# Minibinder variants against an NmrA-like domain-containing protein

The target is an NmrA-like domain-containing protein from Bacillota.

Target sequence: MYVITGATSRTGSVVANYLIEKGEPVRVLGRNAERLATFAKKGADVFVAEPADQAALTKAFAGAKAVYVMLQPNYIATSNDFRAFQDRNMDAIMPALEKAKVKYAVSLSSWGADQPEGTGPVAGLHRLEQRLNRIVGLNVLHIRPGYFMENTLSQVDTILARNTAAGPFSHNVKFPFIATRDVGLAAGEALLKLDFQGKQIRELHGNQDLTMLEIAAIIGEAIQYPGLTYVQDSKERSRQDLLDLNFSEHIIQLILEVADAMNAGHIQMLEPRSADNSTPISYERFVSETLLPLYKLKKQ

Starting binder: MNEKLKKVLEEMLSDVDDLDENRDEYVDEVLDEAESEEEIDAFLDILEASKLFASMLEGKGDEDVEILQEAIDYLEENR

Modelled complex:
């Protein structure tokens, strides 16, 4: 049986559905059984567990062929301790994997997880990798995807308010953009095959390396605003805008730190782009299928 | 904001699935513990910030944003 943490997430739902379609026994974990009902209708075992409940997670992992490991997202914009939230989740997952004697895991990591610090929220994924690597007898594959295309969905509100895309990211530095569907499919294939031993890393570069100017041009074509551009906001403007939106100084520092790290190449892919680490969903397809419908809904 | 409201806010935001199941109870507690219209405004502003933060994070995106929006709408309707 495969055990999927974060089964209601964008990547976790894809992993679960992929393995179910392959005829594999799947257990889905979540806090709310109603949100997991679609998996139950497909024959998955539903296991209700809190992310910080080690005893429940140990039971959920018992007899698992492999586990998909994903950290619980933290969206407390007023937090003064983002790290403590992530560490509480890891403090439950790691002993549960050990006590259940899990032999295989695929983890959702990130590009830049090779860096221990200076990467904003990505530093938690560095710690995730390090803690999983300490589990004796665990074969683990860390998937390090590039920048999620879905992160650009927030630009819909910016475009409607400012008639431009904008943010702290550089206008002209290329980032590897990947759809979360492609990440979930790659993780599902790795779980099905279990062809990794020891502590392994797989970078996923996505379809294309794109600048934010190129992102804006693609969005603009789809929404029938061909003059759409991207403005790189100053750090001070970005900080002030987030302060005005009631983000804590701590969370603002993390957001600006990850943007600085991406702009400067402190976060970068370690391998060159190849056919093996590229994925099929283009940004044009992502915009057409996901961003454009959201834009039309919010414009109404 | 008073300390009771801060506790309600933290509980809401740390367990969005529980918020989804119990929205009315959470919002009723906010309305009971708020001491002024200004405190309700501040509470709503933080929910909007957390909705934005959720939209920036990988993983759960659209459902969590919608759950937070429904809590915002319910509080606005009943304030």
């Amino acid at each position: 049986m495969y055990v999927i943490t974060g089964a209601t997430s964008r990547t976790g739902s894809v992993v679960a559905n992929y393995l179910i379609e392959k005829g594999e026994p799947v257990r889905v974990l979540g806090r709310n059984a109603e949100r997991l009902a679609t998996f139950a209708k497909k024959g998955a075992d539903v296991f209700v567990a809190e992310p910080a409940d080690q005893a429940a997670l140990t039971k959920a992992f018992a007899g698992a062929k492999a586990v998909y490991v994903m950290l619980q997202p933290n969206y407390i914009a007023t937090s003064n301790d983002f790290r403590a939230f992530q560490d509480r989740n890891m403090d439950a997952i790691m002993p549960a994997l050990e006590k259940a004697k899990v032999k295989y895991a695929v983890s959702l990591s990130s590009w830049g997880a090779d860096q221990p610090e200076g990467t904003g929220p990505v530093a938690g994924l560095h710690r995730l990798e390090q803690r999983l690597n300490r589990i004796v007898g665990l074969n683990v594959l860390h998937i390090r995807p590039g920048y999620f295309m879905e992160n650009t969905l927030s630009q819909v509100d910016t475009i409607l308010a400012r008639n431009t895309a904008a943010g702290p990211f550089s206008h002209n530095v290329k980032f590897p953009f990947i759809a979360t569907r492609d990440v979930g499919l790659a993780a599902g294939e790795a779980l099905l095959k279990l062809d990794f031993q020891g502590k392994q890393i797989r970078e996923l570069h996505g379809n294309q390396d794109l600048t934010m100017l190129e992102i804006a041009a693609i969005i603009g074509e789809a929404i029938q605003y061909p003059g759409l551009t991207y403005v790189q906001d100053s750090k001070e403007r970005s900080r002030q805008d987030l302060l005005d939106l009631n983000f804590s100084e701590h969370i603002i520092q993390l957001i600006l730190e990850v943007a600085d790290a991406m702009n400067a190449g402190h976060i970068q892919m370690l391998e060159p782009r190849s056919a093996d680490n590229s994925t099929p969903i283009s940004y044009e397809r992502f915009v057409s299928e996901t961003l454009l419908p959201l834009y039309k809904l919010k414009k109404q | 904001m008073n300390e009771k409201l801060k506790k309600v806010l933290e509980e809401m935001l740390s367990d969005v699935d529980d918020l989804d199941e119990n929205r009315d109870e959470y919002v009723d507690e906010v309305l009971d513990e708020a001491e002024s219209e200004e405190e309700i405004d501040a509470f709503l502003d933080i929910l909007e910030a957390s909705k934005l933060f959720a939209s920036m994070l990988e993983g759960k995106g659209d459902e969590d944003v919608e759950i937070l929006q429904e809590a915002i709408d319910y509080l606005e309707e009943n304030r």

All structures and outcomes here are computed rather than measured, so every effect on binding is a prediction.

## 1. A49V

Think of A49V as a predicted downgrade to binding relative to the starting binder, which is the first reference. Binder A49, in helix 3, rests against target N246 and F247. The valine variant cannot be placed reliably on the target, so its contacts are unknown. A branched side chain may be too bulky for this spot. The reference keeps A49.

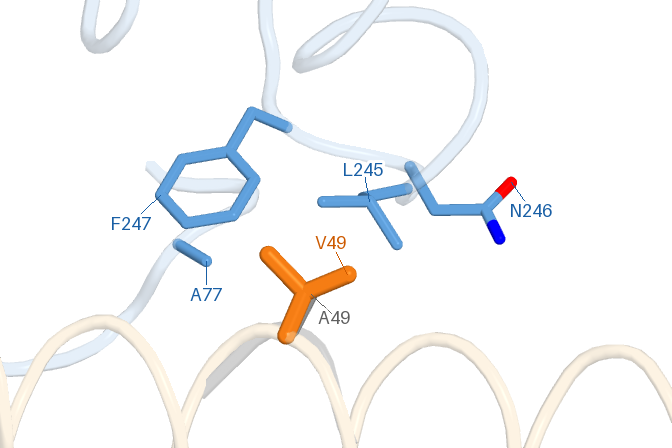
A49V laid onto the reference pose near target L245, N246 and F247, with the old side chain gray, the new one orange and target residues blue. Each close-up shows one of several predicted models, with close polar atoms joined by dashes; the text counts only contacts that most of the models share.

## 2. F53E

There is reason to expect that F53E makes binding much weaker. From helix 3, binder F53 nestles among target Y75, I76, A77, F82, F247 and I251, a largely hydrophobic patch. Modelling gives no trustworthy arrangement for the glutamate variant. The likely problem is that it removes a broad nonpolar surface and offers a charge that is costly to bury. F53 stays.

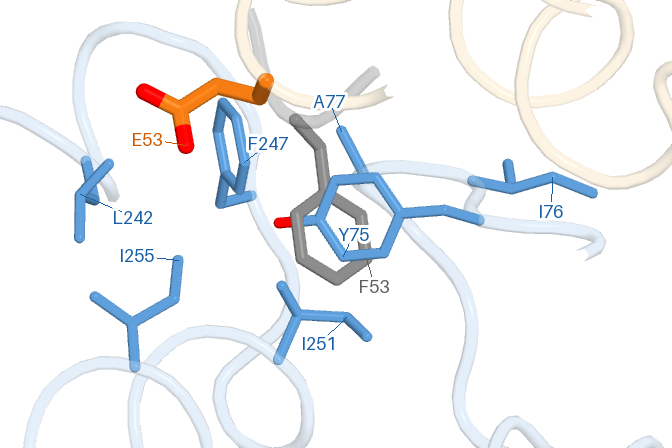
F53E with target Y75, I76, F247 and I251.

## 3. A49S

Introduced into the binder, A49S gives a predicted affinity that is about the same. Serine keeps the contact with target F247 and trades the one with N246 for a hydrogen bond to the target's L245 backbone. Elsewhere, binder K60 no longer sits near the like charge of target R31. Alongside the valine result, this suggests that small size matters more here than polarity. The mutation is not kept.

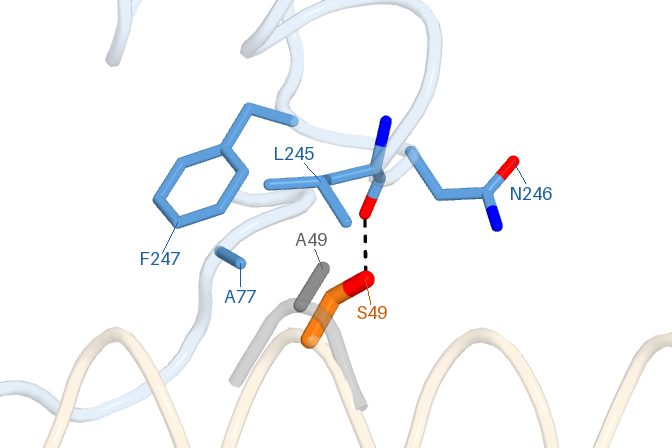
A49S with target L245, N246 and F247.

## 4. I46Q

Think of I46Q as roughly neutral for modelled binding. Binder I46, in helix 3, lies against target T78, whereas glutamine contacts target N246 and forms a hydrogen bond with it. That bond may only repay the cost of taking a polar group out of water and giving up the old contact. The reference is unchanged.

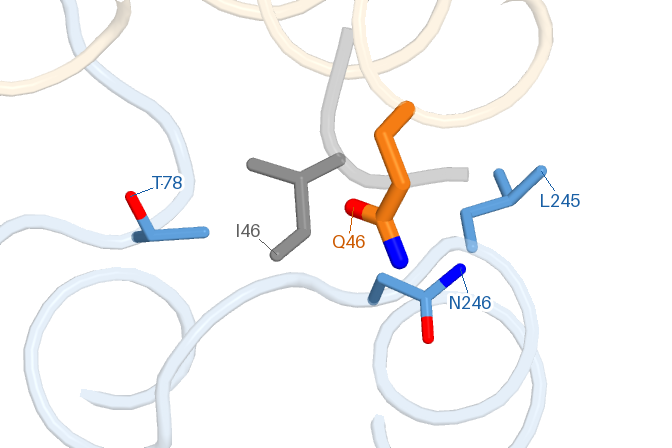
I46Q with target T78, L245 and N246.

## 5. D15R

D15R is expected to make binding neither appreciably stronger nor weaker. Binder D15, in a loop, forms a salt bridge with target R31 but also lies near the negative charge of target E50. Arginine pairs with E50 instead, while binder K60 moves away from target S9 and R31. With both charges available on the target, one salt bridge plausibly stands in for the other. D15 remains.

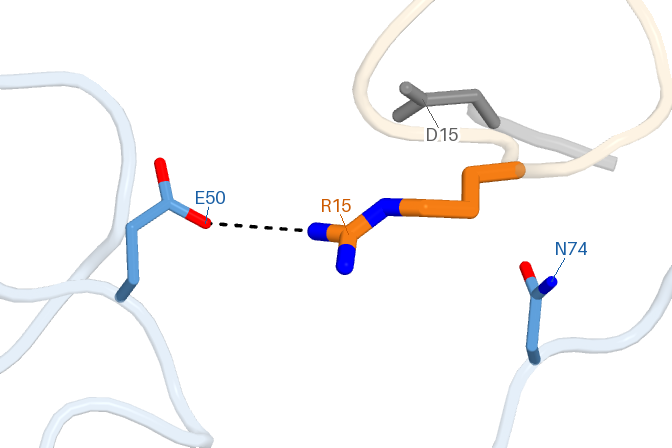
D15R with target E50 and N74, the old binder laid onto the new pose.

## 6. L68F

Introduced into the binder, L68F gives a computed affinity that is greatly improved. Binder L68, in helix 4, has no consistent contact with the target, but phenylalanine reaches target Y75. Binder V16 also gains contacts with target N74 and I76, including a backbone hydrogen bond to N74, and binder K60 leaves target S9 and R31. The larger aromatic side chain probably fills space beside Y75 and helps seat the binder along that target loop. The L68F variant becomes the reference.

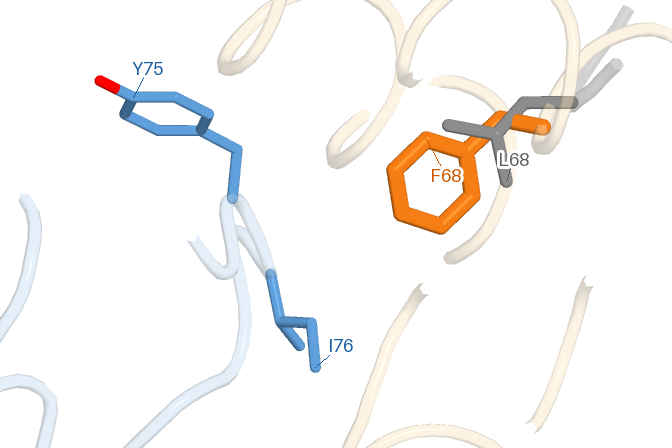
L68F with target Y75 and I76.

## 7. L57Y

Think of L57Y as a downgrade to predicted binding. Binder L57, in the loop after helix 3, leans on target Y75. Tyrosine preserves that contact, adds a backbone hydrogen bond to Y75 and reaches target P121, but binder E58 loses its backbone hydrogen bond to target N151. Fitting the larger ring may disturb the neighbouring backbone by more than the new contacts are worth. The reference keeps L57.

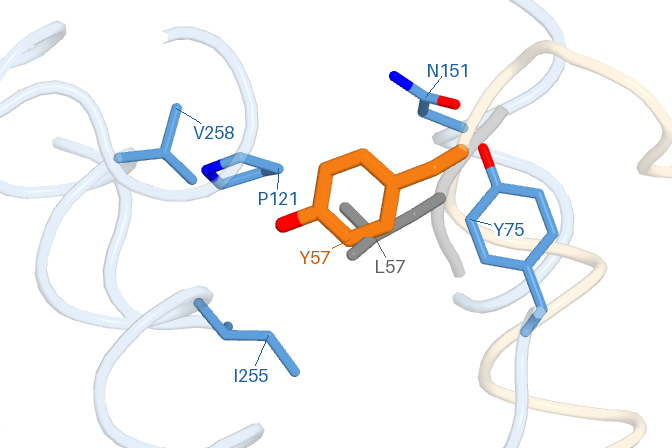
L57Y with target Y75, P121 and N151.

## 8. D20I

There is reason to expect that D20I makes binding far weaker. In the reference, binder D20 in helix 2 hydrogen-bonds to target N32 and lies against target R35, forming a salt bridge. Isoleucine still touches R35 but can supply neither polar interaction. Binder V16 also loses its hold on target N74 and I76. The carboxylate appears to anchor this helix in a way that nonpolar contact cannot. D20 stays.

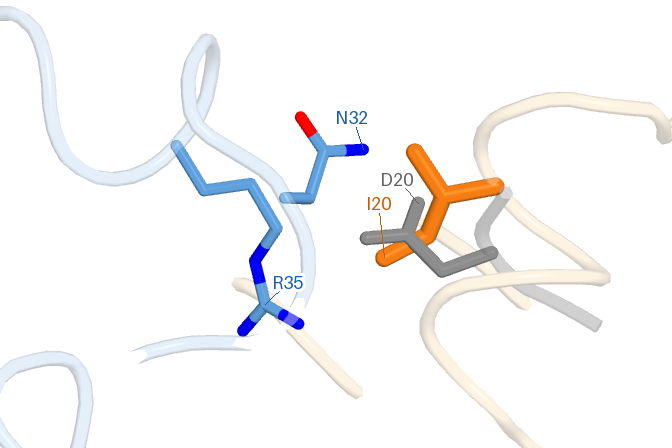
D20I with target N32 and R35.

## 9. M56F

Introduced into the binder, M56F gives a modelled affinity that is compromised. Binder M56, in helix 3, only grazes target N151, S154, L242, F247 and I255. Phenylalanine presses more firmly on S154, F247 and I255, while binder V16 loses contact with target I76. A rigid ring may crowd a space that flexible methionine adapts to, so closer local contact need not help the whole interface. The mutation is dropped.

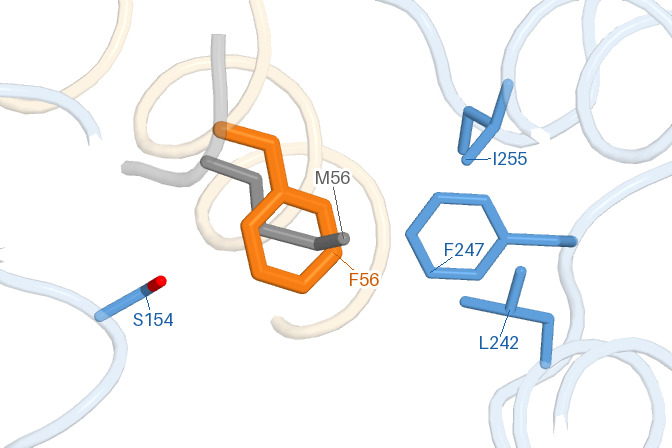
M56F with target S154, L242, F247 and I255.

## 10. I46L

Think of I46L as a large predicted upgrade to binding. In the current reference, binder I46 merely brushes target T78, whereas leucine settles against target N246. Glutamine also reached N246 in step 4, on an earlier reference and without benefit, so that contact alone does not explain the gain. Leucine may offer a better nonpolar fit, and it generally suits a helix better than isoleucine does. The reference now carries I46L/L68F.

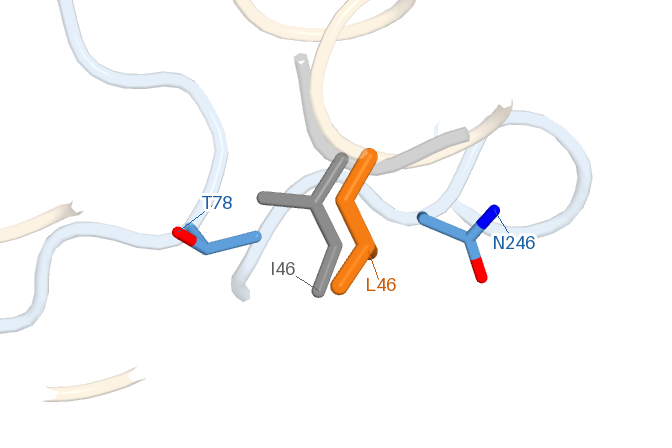
I46L with target T78 and N246.

## 11. E70R

E70R is expected to make binding much weaker. Binder E70, in helix 4, forms a salt bridge with target R35, while arginine finds no lasting partner. The binder shifts on the target, and its S14 and V16 lose their backbone hydrogen bonds to target N74. New hydrogen bonds from binder S50 and D64 to target Y75, and a contact between binder E58 and target F148, apparently do not compensate. Reversing the charge that faces R35 is the likely trigger. E70 is retained.

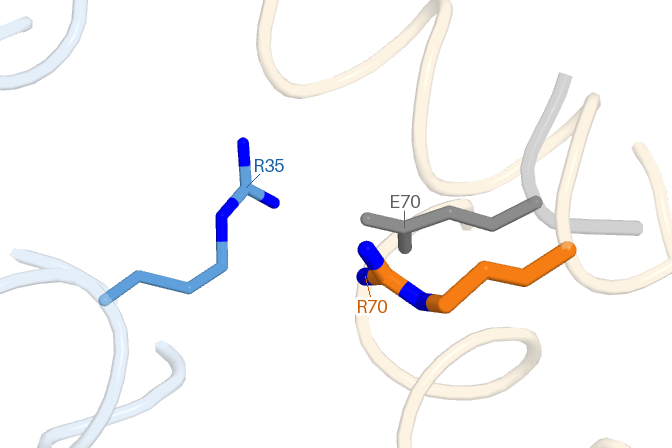
E70R with target R35.

## 12. D20Q

Introduced into the binder, D20Q gives a predicted affinity that is severely compromised. Glutamine only skims target R31, N32 and R35, without the aspartate's hydrogen bond to N32 or salt bridge to R35. Other contacts rearrange: binder D15, V16 and D17 pick up target R88, F85 and P51, respectively, while binder D17, E58 and G59 lose hydrogen bonds to target Q72, R10 and N151. Since polar and nonpolar replacements both fare poorly, the short, negatively charged side chain seems to be what matters. The reference keeps D20.

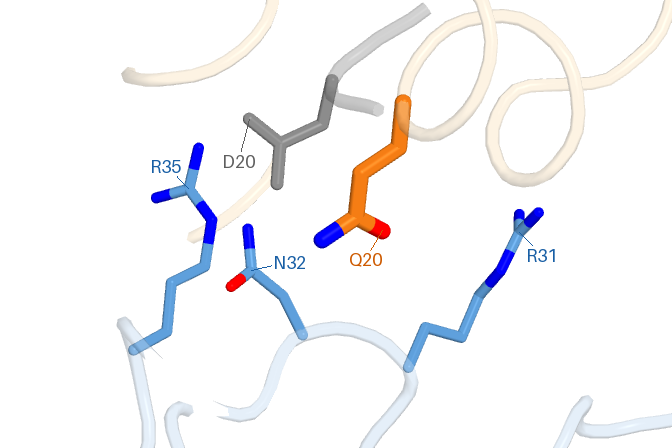
D20Q with target R31, N32 and R35.

## 13. D17G

Think of D17G as an upgrade to computed binding. Binder D17, in helix 2, contacts target R31 and Q72 and hydrogen-bonds to Q72. Glycine retains only a glancing contact with R31, so the contacts do not explain the gain. Removing the side chain might relieve crowding or let the backbone adjust. The mutation is carried forward, making D17G/I46L/L68F the reference.

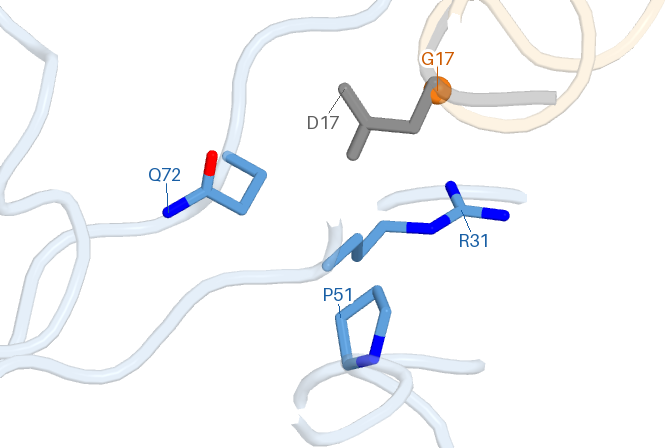
D17G with target R31, P51 and Q72.

## 14. S50I

There is reason to expect that S50I makes binding far weaker. Binder S50, in helix 3, hydrogen-bonds to the backbone of target A77. Isoleucine has no hydroxyl for that bond and instead meets target Y75, with the binder displaced. Binder L13 gains contact with target I76 and binder K60 a backbone hydrogen bond to target R10, but binder S14 and V16 lose their bonds to target N74, and binder D15 its salt bridge to target R31. A close approach to the target backbone probably calls for a small polar residue. S50 stays.

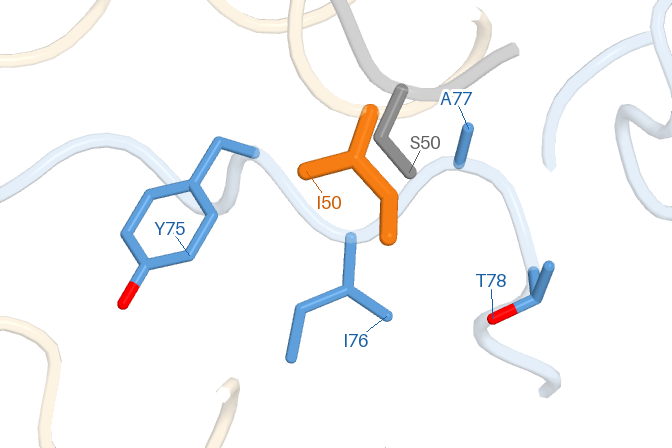
S50I with target Y75, I76, A77 and T78.

## The best design and what the target favors

The best design in the series is D17G/I46L/L68F, predicted to bind far better than the starting binder.

Final sequence: MNEKLKKVLEEMLSDVGDLDENRDEYVDEVLDEAESEEEIDAFLDLLEASKLFASMLEGKGDEDVEIFQEAIDYLEENR

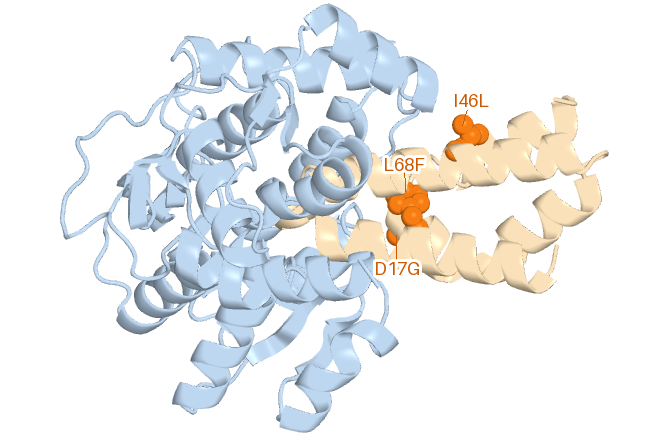
The whole final complex, with the target pale blue, the binder pale orange and side chains that differ from the start as orange spheres.

The predictions favor a hydrophobic center built on binder F53, which sits between the target's Y75–A77 loop and its F82, F247, I251 and I255. Around it, they favor phenylalanine at binder position 68 and leucine at 46, the mutations with the largest gains. Binder L46 lies against target N246. Binder F68 meets target Y75 when introduced, though that contact is not evident in the final model.

On the polar side, the predictions favor acidic residues facing target R35, namely aspartate at binder position 20 and glutamate at 70. They also favor serine at binder position 50, bonded to the target backbone, and glycine over aspartate at 17. Backbone hydrogen bonds from binder S14 and V16 to target N74 look worth preserving, as several of the poorest variants lose one or both. Binder position 15 tolerates either charge in the starting design, and 49 accepts alanine or serine.

The binder changes to avoid, by these predictions, are an acidic residue at 53, loss of the negative charge at 20 or its reversal at 70, branched side chains at the small positions 49 and 50, and aromatic rings in place of M56 or L57.